# Changes to a minibinder for molybdenum cofactor cytidylyltransferase

The target is molybdenum cofactor cytidylyltransferase from *Crassaminicella thermophila*.

Target sequence: MCLISYKRRGSFMVGAVILAAGMSRRMEEGKLLLPFNGHTIIEEVIDNVKKSKVDFIEIVYGHEGEKIKRIANKKEIVSIYNPDYKKGQSTSVKLGMKNMPNRIEGVLFILGDQPFINSFVINRIIDAFYSYKASIVVPLYEGKRGNPVLFHRKWRESIYSLKGDEGARKILLQNPDKIRYVEFDDSSYNLDIDTKEDYTYALSIANKYFLDNKIRI

Starting binder sequence: SEPFRIIRKLVAYFGKGDLSAEELKIAVEQLFLYYAKHRGEMTDEEKEEAWEAIWQLHLKYLEKLEEEQ

All structures and binding effects described here are computed predictions, not experimental measurements.

## Trial 1: W55K and Q69D

Binder W55, which rests against target E29 and L34, becomes lysine, and binder Q69, hydrogen-bonded to target R70, becomes aspartate. The variant ranks lower than the start, which remains the parent sequence.

K55 hydrogen-bonds to the backbone of target E29, and D69 forms a salt bridge with target R70. These polar contacts may not repay the lost packing, but neither change is tested alone.

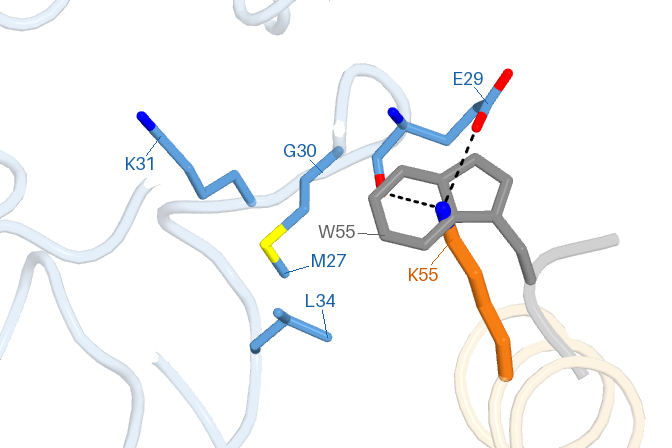
W55K beside target E29 and L34, with the old side chain gray, the new one orange and target residues blue. Each close-up shows one of several predicted models, with close polar atoms joined by dashes; only those that persist from model to model count as bonds in the text.

## Trial 2: L33Y and Y61N

Tyrosine replaces binder L33, which contacts target L203, and asparagine replaces binder Y61, which only grazes target L33 and T40. The ranking is about the same, so the parent sequence stays.

Y33 lies against target N207 and hydrogen-bonds to it, perhaps trading one modest contact for another.

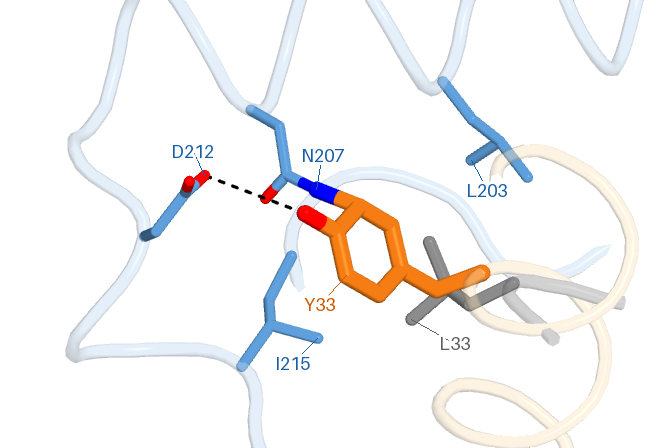
L33Y with target L203 and N207.

## Trial 3: K25F and L33R

In binder helix 2, K25, hydrogen-bonded to the backbone of target G38, becomes phenylalanine, while L33, next to target L203, becomes arginine. This design is expected to be a stronger binder and becomes the parent sequence.

F25 spreads over target P35, G38 and H39, whereas R33 only brushes target N37 and L203. A flat ring plausibly suits this loop's proline and exposed backbone, though the two changes share the result.

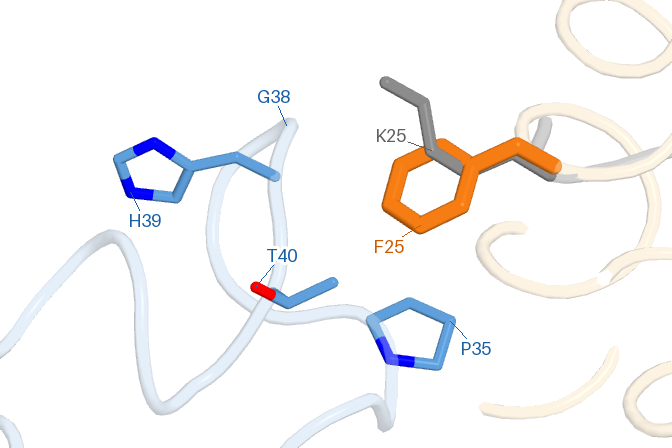
K25F with target P35, G38, H39 and T40.

## Trial 4: E29M

Binder E29 touches target P35 and hydrogen-bonds to the backbone of target N37 and G38. With methionine here, the design ranks lower and is dropped.

M29 keeps the P35 contact and reaches target F210, but the hydrogen bonds disappear. The loop backbone probably needs a polar partner.

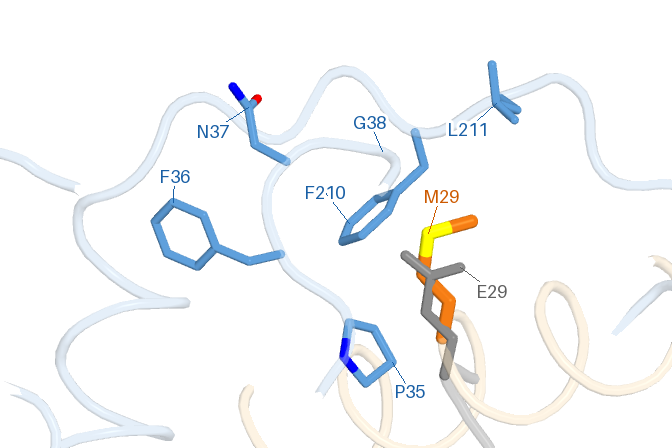
E29M with target P35, N37, G38 and F210.

## Trial 5: W55M

Methionine replaces W55 in binder helix 3, where the ring now meets target G30 and L34. Predicted binding is essentially unchanged, and the parent sequence keeps W55.

M55 still contacts target L34, suggesting that a smaller nonpolar side chain can do the job.

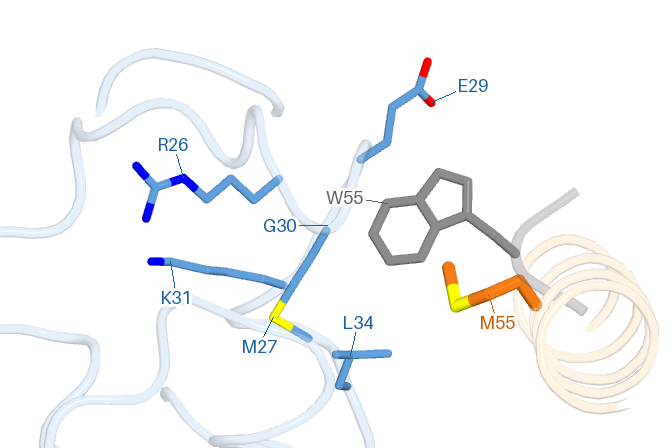
W55M with target M27, G30 and L34.

## Trial 6: F25A

Binder F25, covering target P35, G38 and H39, is trimmed to alanine. The result is expected to be a weaker binder, so F25 stays.

A25 makes no lasting contact with the target. This single change supports the idea that the ring's packing on the loop matters.

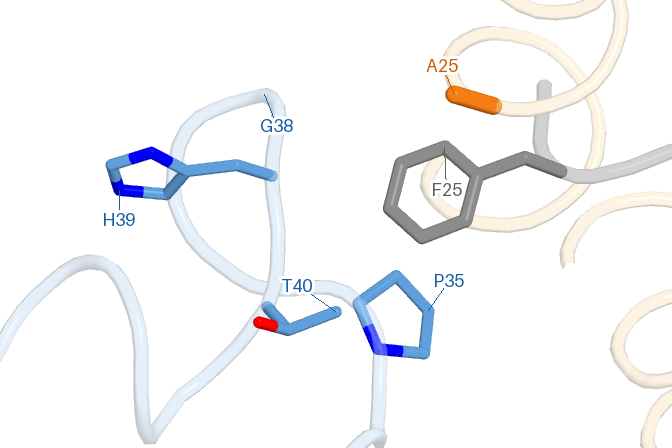
F25A with target P35, G38 and H39.

## Trial 7: R39Y

R39 in binder helix 2, which forms a salt bridge with target E197 and touches target T200, becomes tyrosine. The design ranks higher, and Y39 enters the parent sequence.

Y39 retains the T200 contact without the salt bridge. A rigid ring may fit this helix surface better than flexible arginine, but the contacts alone do not explain the gain.

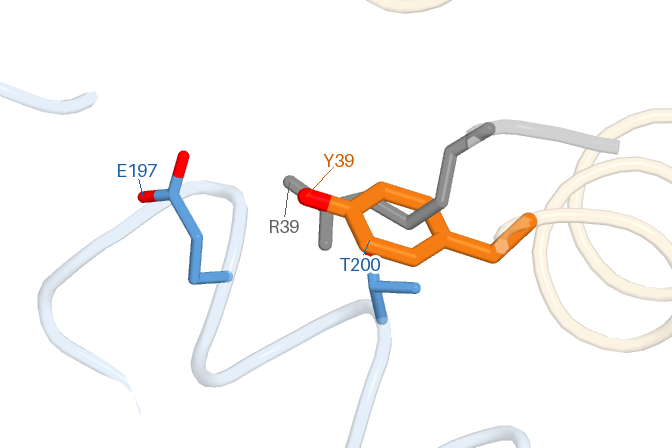
R39Y with target E197 and T200.

## Trial 8: F25L

Leucine takes the place of binder F25 against target P35, G38 and H39. A much weaker binder is expected, and the change is discarded.

L25 reaches target P35 and H39 but misses G38. Binder A36 also loses target L203, and binder Y39 loses target T200. A branched side chain may seat the helix differently from a flat ring, so hydrophobicity alone seems insufficient.

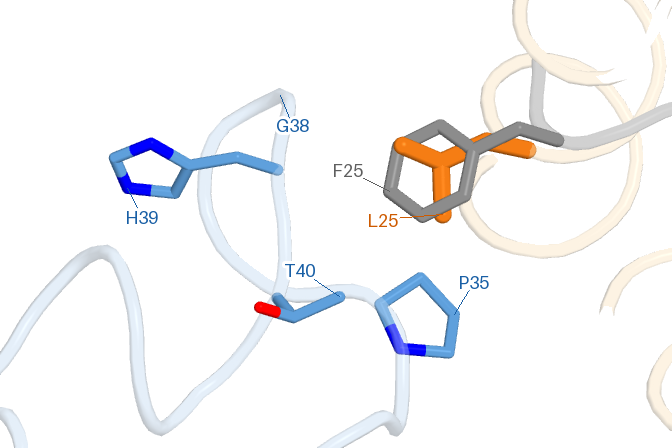
F25L with target P35, G38 and H39.

## Trial 9: K64R

Binder K64, in helix 3 with no persistent target contact, becomes arginine. The ranking holds about level, and the parent sequence is retained.

R64 likewise finds no partner. Keeping the same charge away from the interface probably alters little.

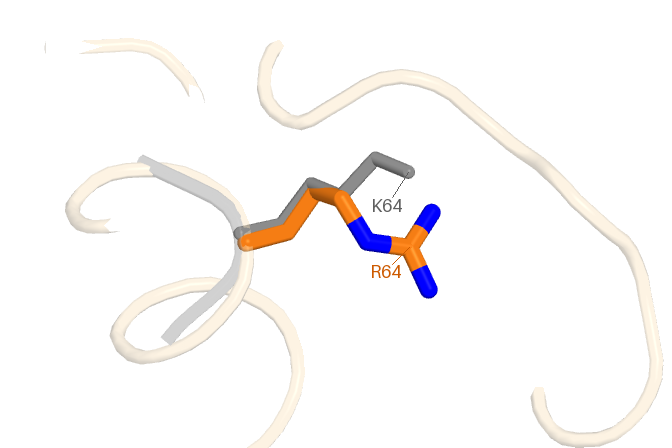
K64R, with no target residue near enough to draw.

## Trial 10: R33Y and Y39F

Binder R33, now hydrogen-bonded to target N207 and lying against target F210, becomes tyrosine. Binder Y39, on target T200, becomes phenylalanine. The pair ranks lower and is not kept.

Y33 contacts target L203 and F210 without the N207 hydrogen bond, while F39 meets target E197 and T200. Losing that bond or the hydroxyl at position 39 could be responsible, and this trial cannot separate them.

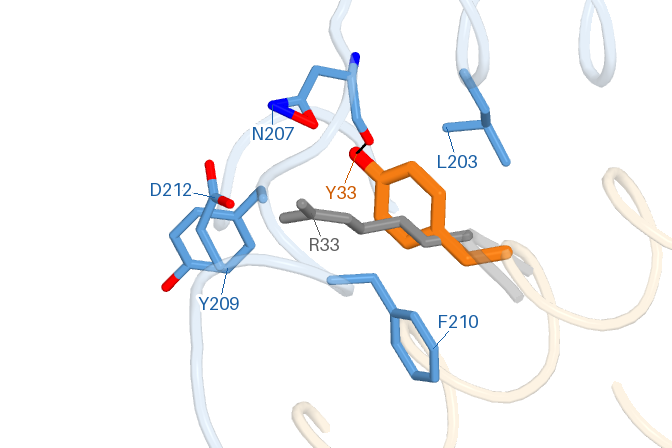
R33Y with target L203, N207 and F210.

## Trial 11: E29M and W55F

Methionine replaces binder E29, which touches target P35 and bonds to the backbone of N37 and G38. Phenylalanine replaces binder W55, which lies against target E28, E29 and L34. The variant is expected to be a weaker binder, leaving the parent sequence in place.

M29 touches target P35 and G38 without hydrogen bonds, and F55 keeps only target L34. Since E29M alone also ranks lower, the missing backbone bonds are a likely cause.

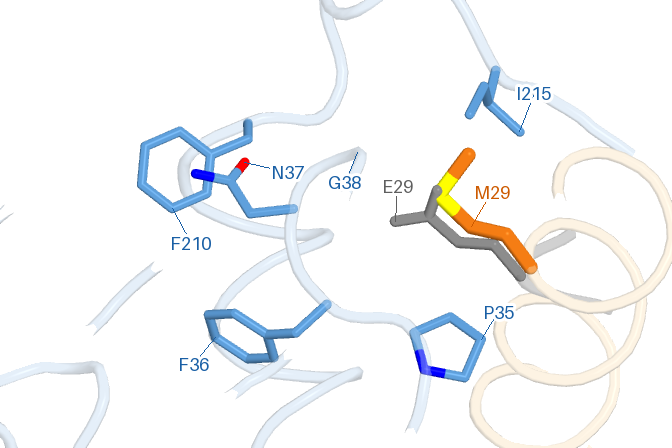
E29M with target P35, N37 and G38.

## Trial 12: F32M

F32 in binder helix 2, spanning target L34, P35 and Y199, becomes methionine. This ranks lower, so F32 is retained.

M32 contacts only target Y199. The broad ring appears to bridge the target's loop and helix in a way that a slender chain does not.

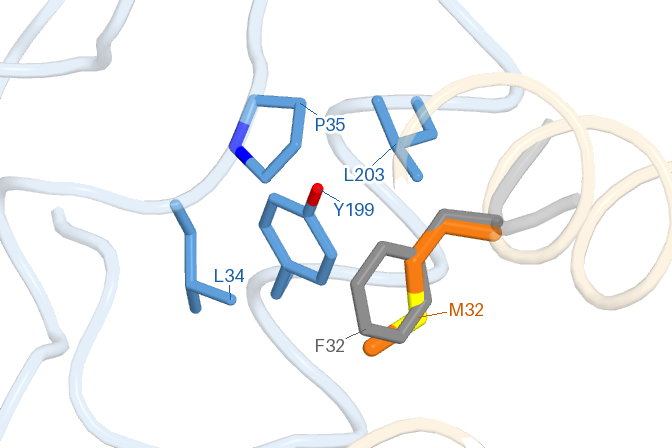
F32M with target L34, P35 and Y199.

## Trial 13: A36S and E52N

Binder A36, nestled against target T200 and L203, becomes serine, and binder E52, with no regular target partner, becomes asparagine. The design ranks far lower and is set aside.

S36 keeps both contacts and adds a hydrogen bond to the target T200 backbone, while N52 skims target K196. Burying a hydroxyl may cost more than that bond returns, although E52N could contribute too.

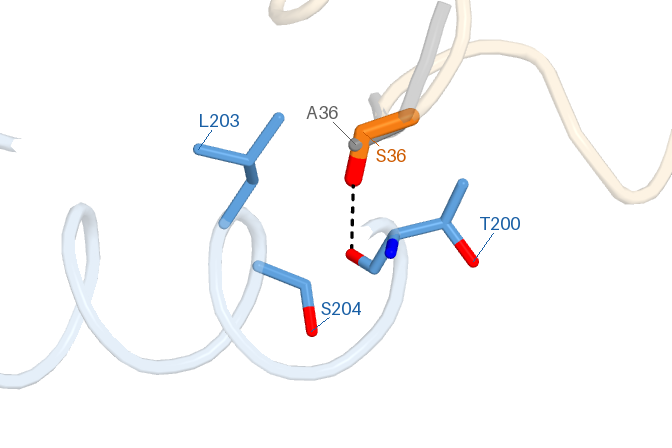
A36S with target T200, L203 and S204.

## Trial 14: E52R and W55N

Arginine replaces binder E52, which has no stable target contact, and asparagine replaces binder W55, on target E28, E29 and L34. Expected binding is about the same, and neither change is carried forward.

R52 remains unengaged, while N55 hydrogen-bonds to target E28. That bond may offset the lost packing on this partly polar surface.

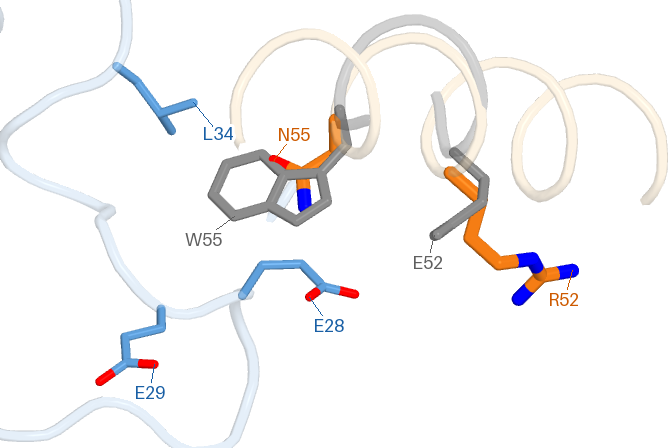
W55N and E52R with target E28, E29 and L34.

## Trial 15: Q30F and H58F

Binder Q30, without a consistent target contact, and binder H58, on target L34, both become phenylalanine. A stronger binder is expected, and this design becomes the parent sequence.

F30 stays off the target, but F58 covers target G30, L33, L34 and P35. Fuller coverage of this nonpolar patch is the likeliest explanation, though no variant isolates it.

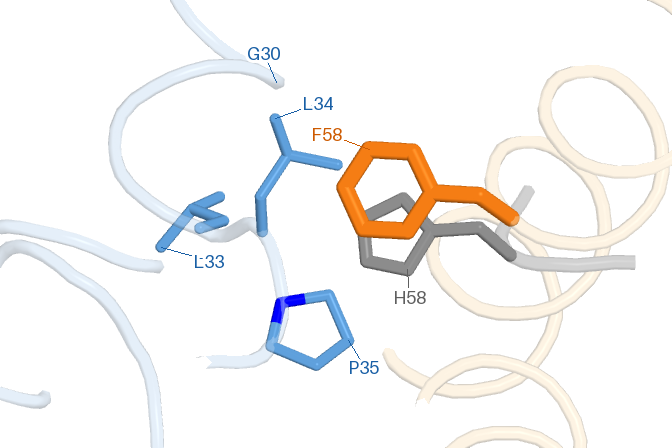
H58F with target G30, L33, L34 and P35.

## Trial 16: L65I

L65 in binder helix 3, only just reaching target K67, becomes isoleucine. The variant ranks about level with the parent sequence and is not adopted.

I65 settles against target K67, while binder R33 loses packing with target N207 and F210. These differences may cancel or simply matter little.

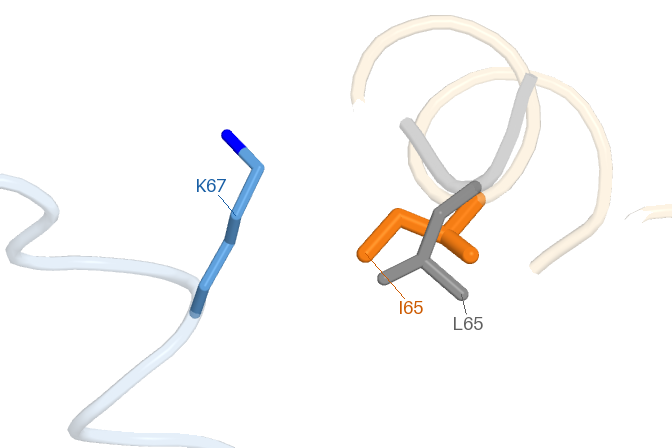
L65I with target K67.

## The final design and what the target favors

The best design comes from trial 15 and carries K25F, Q30F, L33R, R39Y and H58F. It is expected to be a far stronger binder than the start, and its interface is predicted with confidence.

Final binder sequence: SEPFRIIRKLVAYFGKGDLSAEELFIAVEFLFRYYAKHYGEMTDEEKEEAWEAIWQLFLKYLEKLEEEQ

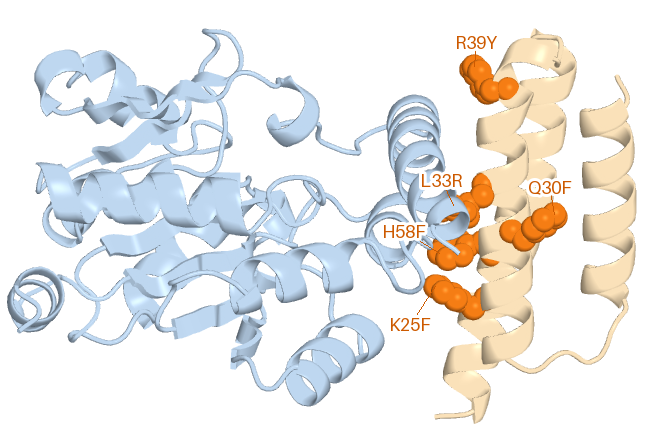
The whole final complex, with the target pale blue, the binder pale orange and side chains that differ from the start as orange spheres.

The predictions favor aromatic coverage of the target segment from L33 to T40. Phenylalanine is preferred at binder positions 25 and 32, and probably at 58. Alongside these rings, binder E29 supplies a hydrogen-bond acceptor for the loop backbone.

Against the target helix bearing T200, L203 and N207, the predictions favor tyrosine over arginine at binder position 39. Paired changes suggest, less firmly, a small nonpolar alanine at 36 and arginine at 33. Binder positions 55, 64 and 65 tolerate some substitution.

The changes to avoid, by these predictions, are nonaromatic replacements at binder positions 25 and 32, methionine at 29, and the pairs A36S with E52N, R33Y with Y39F, and W55K with Q69D. An added hydrogen bond or salt bridge does not by itself ensure stronger predicted binding.